User: I'd like to learn what makes a small binder better against the LURP-one-related family protein from Tissierellia. Here are the two sequences I'm starting from.
Target: MHNLYVKQKVFKITDHYEVLDYNQNAVYYVDQDFKIIGNTVNVTKADGSGNFVIDREIFTLMPRYNVKFSDGRSFVIKQNFTFFRKDIDVISDEYSLKLEGNFLDLNFSIYDSERLVGEISQEILAWGDTFVIRVIEPEYEEELLALLIAVDDIKDMQQH
Starting binder: MELTEEERKFLESLKIYLDYMREYAKKKAEYMERLRNGGDEERERAREEFVKQNRESYREQNRKLDEVEQ
Where does the binder sit?

Model: It is a 70-residue minibinder that lays two helices on the target. Helix 1 starts beside the target's Phe84, passes Asp105 and Gln122, and ends near Ile124. Helix 2 runs from the target's Arg134 and Glu119 past Asn107, Tyr111 and Glu100 to Phe84 and Arg85. The site therefore mixes exposed aromatic rings with charged residues of both signs. Every "better" or "worse" here comes from computed interface predictions, not from measured binding, and the structures are models too. Whether any of these designs really binds is unknown.

User: Take helix 2 first, near its far end. What does histidine in place of Gln61 do?

Model: The modelled interface improves, and this mutant becomes the template. Gln61 only grazes the target's Phe84, whereas His61 hydrogen-bonds to that residue's backbone. A likely reason is that the new polar contact ties down the end of helix 2. Other contacts shift as well: the binder's Arg55 gains salt bridges to the target's Glu100 and Glu114, while Glu48 loses its salt bridge to Arg134.

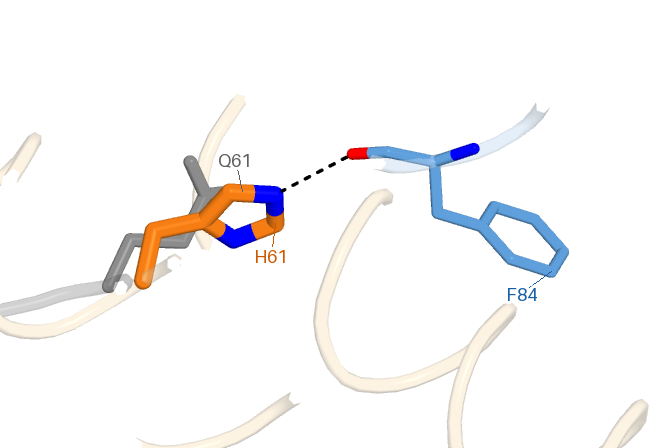
Histidine in place of the binder's Gln61 (old side chain gray, new one orange), beside the target's Phe84 (blue). Only one of the repeated predictions is pictured each time, with dashes for its possible hydrogen bonds; the text goes by what most predictions agree on, which may be fewer bonds.

User: Now helix 1. What about glutamine in place of Lys28?

Model: The modelled interface deteriorates sharply, so the template stays as it is. Lys28 lies against the target's Asp105 and forms a salt bridge with it. Glutamine is polar but uncharged, so it cannot replace that salt bridge, which probably accounts for at least part of the loss. The mutant's predicted pose is too uncertain to read new contacts from.

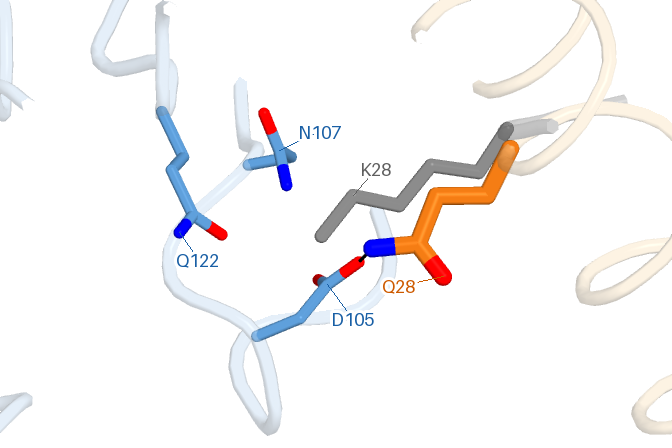
Glutamine in place of the binder's Lys28, with the target's Asp105, Asn107 and Gln122.

User: And isoleucine in place of Arg36, further along helix 1?

Model: Again there is a large deterioration, and the template is kept. This one is hard to explain. Arg36 has no lasting contact with the target in the template, and the mutant's pose is not reliable enough to show what Ile36 does. The contacts give no reason for the drop.

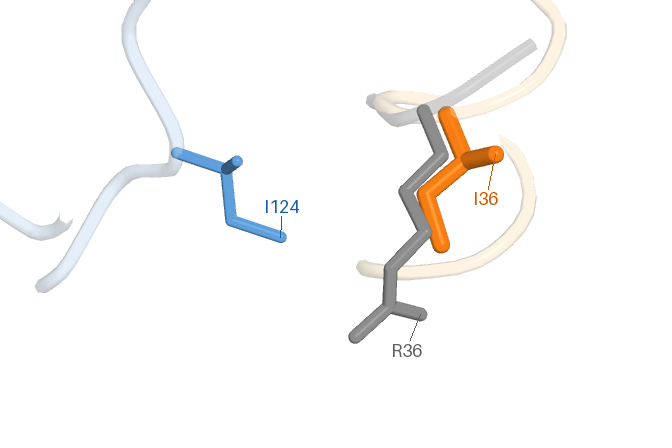
Isoleucine in place of the binder's Arg36, laid onto the earlier design's pose, near the target's Ile124.

User: Back on helix 2, what happens with asparagine in place of Tyr58?

Model: The modelled interface becomes far worse, and the template does not change. Tyr58 does two jobs: it hydrogen-bonds to the target's Asp87, and its ring covers Glu100, Gly101 and Phe103. Asparagine is polar but much smaller and has no ring, so it probably cannot cover the same surface. Its own contacts can't be read, because the predicted pose is unreliable.

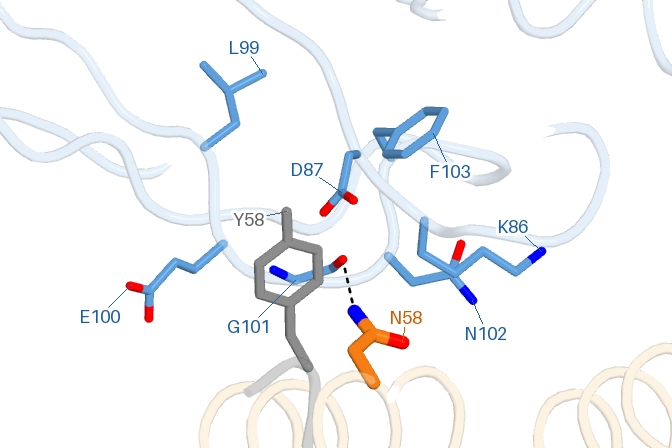
Asparagine in place of the binder's Tyr58, with the target's Lys86, Asp87, Leu99, Glu100, Gly101, Asn102 and Phe103.

User: Here is a double mutant: glutamate in place of Leu35 on helix 1, and methionine in place of Val51 on helix 2.

Model: The modelled interface improves, and both changes enter the template. Leu35 has no lasting contact in the template. Glu35 rests against the target's Glu123 and Ile124 and hydrogen-bonds to the backbone of Ile124, though it also brings a negative charge close to Glu123. Val51 touches only the target's Glu119, while Met51 also reaches Asn107 and Phe108. The longer nonpolar side chain plausibly helps there, but the two changes come together, so neither can claim the gain.

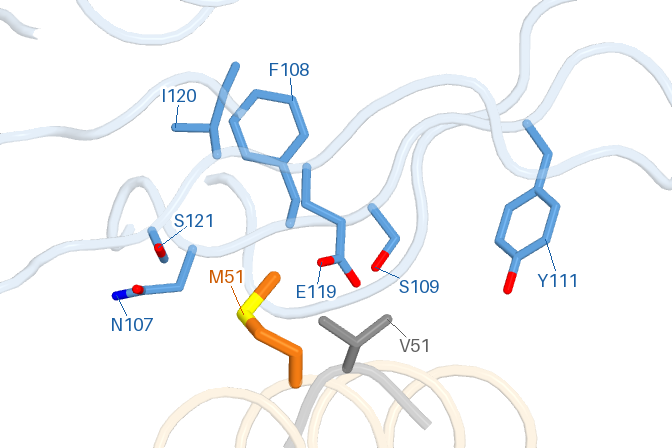
Methionine in place of the binder's Val51, with the target's Asn107, Phe108, Ser109, Tyr111, Glu119, Ile120 and Ser121.

User: With that template, what about glutamate in place of Lys28 together with glutamate in place of Asp66?

Model: The modelled interface deteriorates badly, and the template stays. Lys28 has a salt bridge to the target's Asp105 and a hydrogen bond to Gln122. Glu28 still lies against Asp105, but now as one negative charge facing another. At the end of helix 2, Glu66 keeps the salt bridge that Asp66 makes with the target's Arg85. The charge reversal at position 28 is the likelier culprit, though this pair alone cannot prove it.

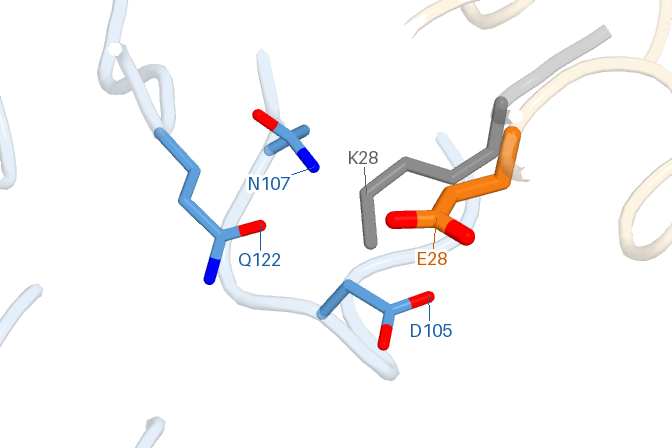
Glutamate in place of the binder's Lys28, with the target's Asp105, Asn107 and Gln122.

User: Could position 51 be polar? Try glutamine in place of Met51.

Model: That makes the modelled interface far worse, so Met51 remains. Gln51 still touches the target's Glu119 and gains a hydrogen bond to the backbone of Ile120, but it loses Asn107 and Phe108. The new hydrogen bond evidently doesn't make up for what goes missing, perhaps because a polar side chain suits the ring of Phe108 less well.

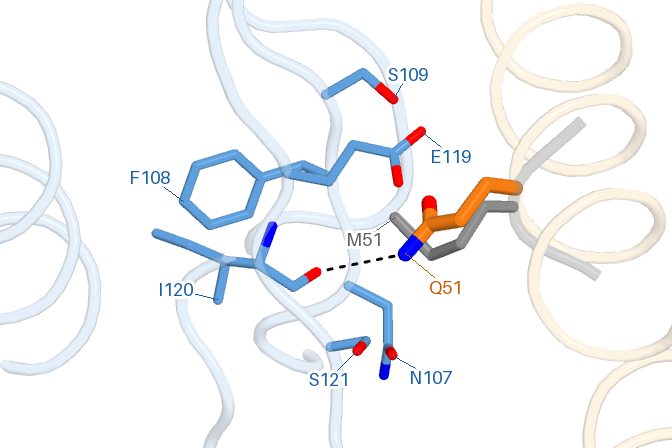
Glutamine in place of the binder's Met51, with the target's Asn107, Phe108, Ser109, Glu119, Ile120 and Ser121.

User: What about two changes on helix 1, asparagine in place of Tyr24 and tyrosine in place of Lys28?

Model: A steep decline follows, and the template is unchanged. Tyr24 covers the target's Asn102 and Asp105 and hydrogen-bonds to Asp105 and Asn107; Asn24 touches only Asn102. Tyr28 still lies against Asp105 and keeps the hydrogen bond to Gln122, but the salt bridge is gone. Losing a positive charge beside Asp105 probably hurts, as may the smaller side chain at position 24. The pair doesn't show how much each contributes.

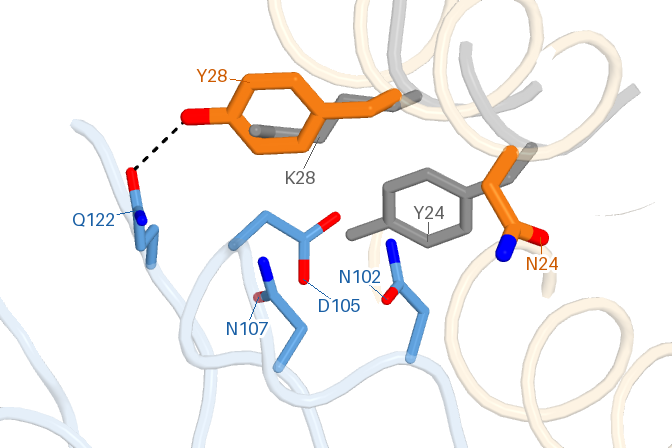
Asparagine in place of the binder's Tyr24 and tyrosine in place of Lys28, with the target's Asn102, Asp105, Asn107 and Gln122.

User: Next, methionine in place of Leu14 with glutamate in place of Met51?

Model: The modelled interface again worsens by a wide margin, and the template holds. Leu14 sits against the target's Phe84, and Met51 against Asn107, Phe108 and Glu119. Putting a negative charge next to Glu119 is a plausible problem, but the mutant has no dependable pose to confirm it, and the share due to Met14 is unknown.

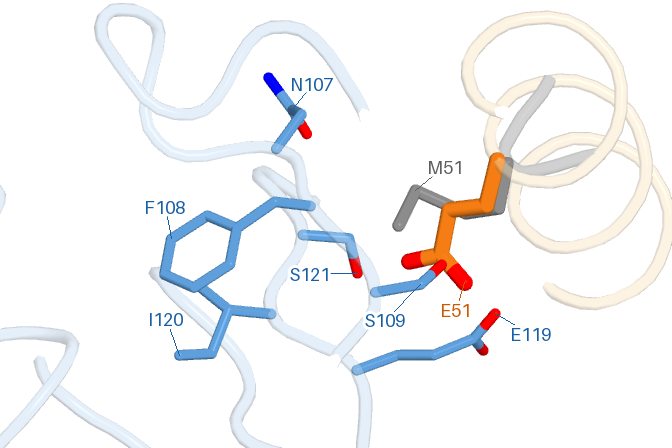
Glutamate in place of the binder's Met51, laid onto the earlier design's pose, with the target's Asn107, Phe108, Ser109, Glu119, Ile120 and Ser121.

User: How about histidine in place of Arg43, at the start of helix 2?

Model: The modelled interface stays about level, so the template is not replaced. Arg43 just brushes the target's Ile124, and His43 has no lasting contact at all. With so little at stake, a small effect is unsurprising. Some contacts elsewhere shift: Lys28 and Tyr31 lose their hydrogen bonds to Gln122, while Glu48 gains a salt bridge to Arg134.

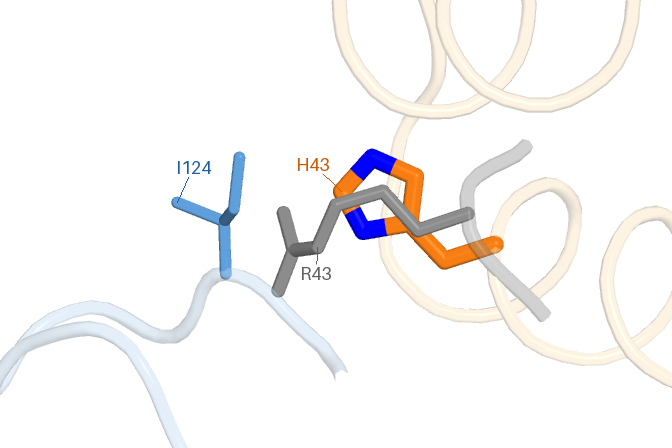
Histidine in place of the binder's Arg43, near the target's Ile124.

User: Position 51 once more: phenylalanine in place of Met51?

Model: The modelled interface is much worse, and Met51 stays in the template. Phe51 keeps the target's Phe108 and Glu119 and adds Ser121, but loses Asn107. Being nonpolar is evidently not enough here; the rigid ring may fit less well than methionine's flexible chain. Lys28 and Tyr31 also lose their hydrogen bonds to Gln122, but the same losses accompany His43, which holds level, so they are a weak explanation.

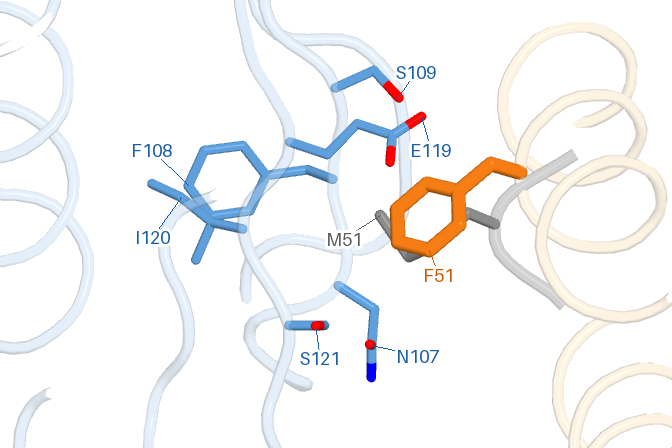
Phenylalanine in place of the binder's Met51, with the target's Asn107, Phe108, Ser109, Glu119, Ile120 and Ser121.

User: And tyrosine in place of Arg47 along with leucine in place of Asp66?

Model: This pair causes a large deterioration, and the template stands. Arg47 forms a salt bridge with the target's Glu119 and touches Ser121 and Glu123, despite lying near the like-charged Arg134. Tyr47 keeps only a hydrogen bond to Glu119 and contact with Glu119 and Arg134. Leu66 still touches the target's Arg85 but cannot form Asp66's salt bridge. Each change removes a charge pairing, a reasonable explanation for the drop, though the blame can't be divided.

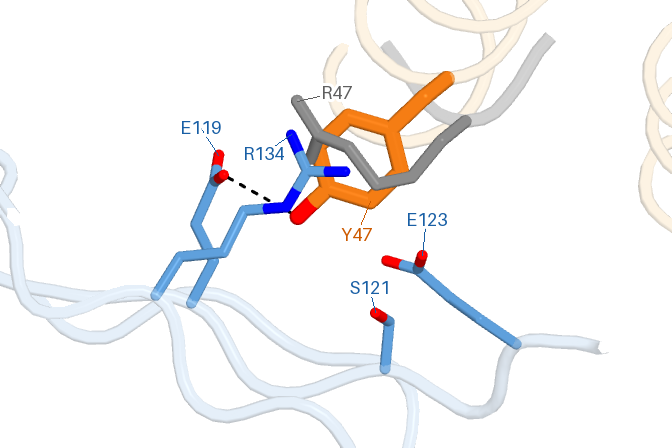
Tyrosine in place of the binder's Arg47, with the target's Glu119, Ser121, Glu123 and Arg134.

User: What does arginine in place of Phe10 do, near the start of helix 1?

Model: Very little: the modelled interface is about as good as before, and the template is kept. Phe10 touches the target's Phe83 and Phe84, while Arg10 keeps only Phe83. Other binder residues still cover Phe84, which may be why the loss is tolerated.

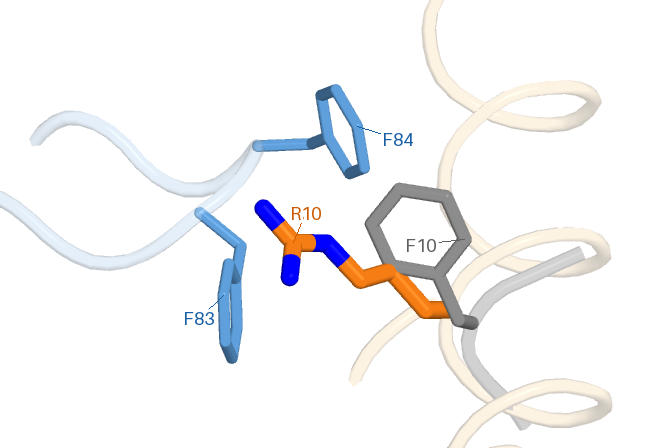
Arginine in place of the binder's Phe10, with the target's Phe83 and Phe84.

User: Now glutamine in place of Glu35, with tryptophan in place of Gln53?

Model: The modelled interface improves, and this mutant becomes the template. Gln35 keeps everything useful that Glu35 does, touching the target's Glu123 and Ile124 and hydrogen-bonding to the backbone of Ile124, without a negative charge beside Glu123. That relief is a plausible reason for the gain. Trp53, like Gln53, has no lasting contact with the target, but since the two changes come together its contribution remains open. The binder's Glu44 also gains a salt bridge to Arg134.

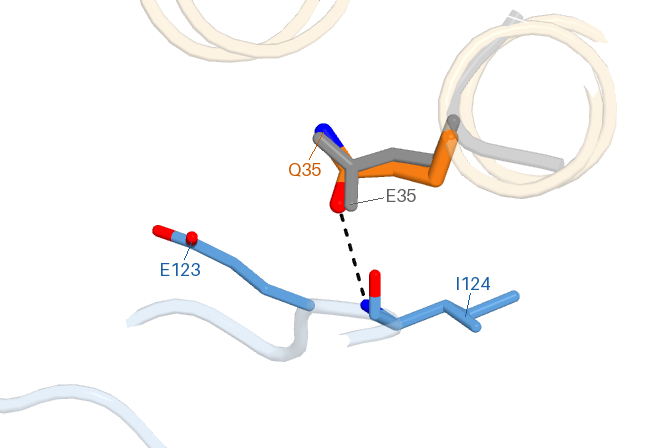
Glutamine in place of the binder's Glu35, with the target's Glu123 and Ile124.

User: What about phenylalanine in place of Tyr17 and lysine in place of Arg55?

Model: The modelled interface barely moves, and the template stays. Phe17 keeps Tyr17's contact with the target's Phe84, as another aromatic ring might. Lys55 keeps the hydrogen bond to Tyr111 but loses the salt bridge to Glu119 and the contact with Ser109. The prediction tolerates the pair, though one change could be masking the other.

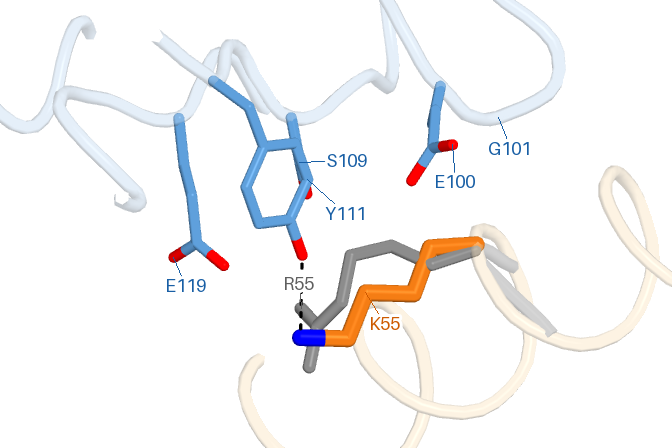
Lysine in place of the binder's Arg55, with the target's Glu100, Gly101, Ser109, Tyr111 and Glu119.

User: And lysine in place of Ser13 with glutamine in place of Arg36?

Model: There is no real change in the modelled interface, so the template remains. Lys13 still touches the target's Phe84, and Gln36 still touches Ile124, as the residues they replace do. Contacts that carry over fit a level result.

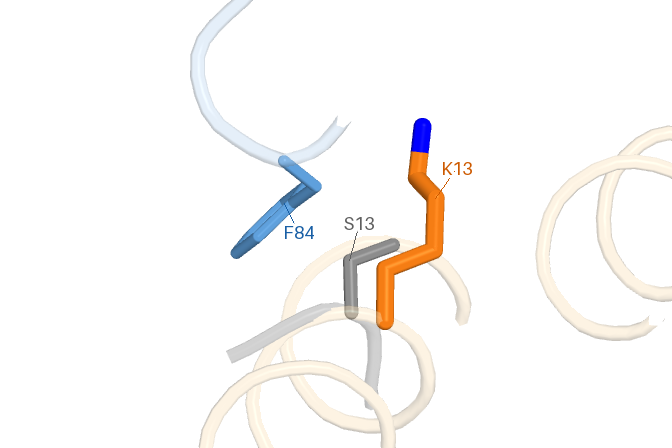
Lysine in place of the binder's Ser13, with the target's Phe84.

User: So which design comes out best overall?

Model: The template carrying Gln35, Met51, Trp53 and His61. Its modelled interface is far better than the starting design's, and the predicted pose is confident.
Best design: MELTEEERKFLESLKIYLDYMREYAKKKAEYMERQRNGGDEERERAREEFMKWNRESYREHNRKLDEVEQ

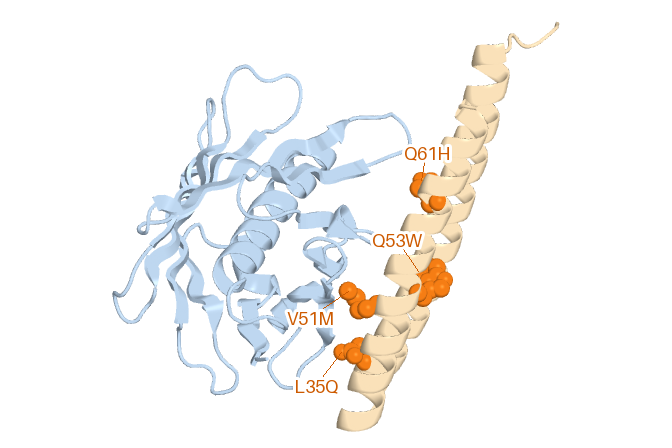
The whole complex, with the target pale blue, the binder pale orange, and the side chains that differ from the starting design as orange spheres.

User: What does this target want from a binder, then?

Model: The predictions favor matching each patch with its own chemistry. Beside the target's Asp105, position 28 wants a positive charge: lysine outperforms glutamine on its own, and mutants with glutamate or tyrosine there also fail, though each carries a second change. Position 58 wants tyrosine's ring and hydrogen bond across Asp87, Glu100, Gly101 and Phe103, not a small asparagine.

Position 51 wants methionine against Asn107, Phe108 and Glu119. Glutamine and phenylalanine both fail there alone, so neither polarity nor a bulky ring is a good substitute. At position 61, histidine is favored for its hydrogen bond to the backbone of Phe84.

Other lessons are less certain because changes come in pairs. Neutral, polar glutamine looks well suited to position 35 beside Glu123 and Ile124. Tyr24, Arg47 and Asp66 are probably worth keeping for their contacts with Asp105, Glu119 and Arg85. Positions 10 and 43 appear forgiving of the single changes tried. Position 36 accepts glutamine in a pair but not isoleucine alone, for reasons the contacts don't reveal.

Above all, avoid placing negative charge beside Asp105 or Glu119, and don't trade a well-matched contact for a single new hydrogen bond. These are predicted preferences, and only experiments can show whether they hold.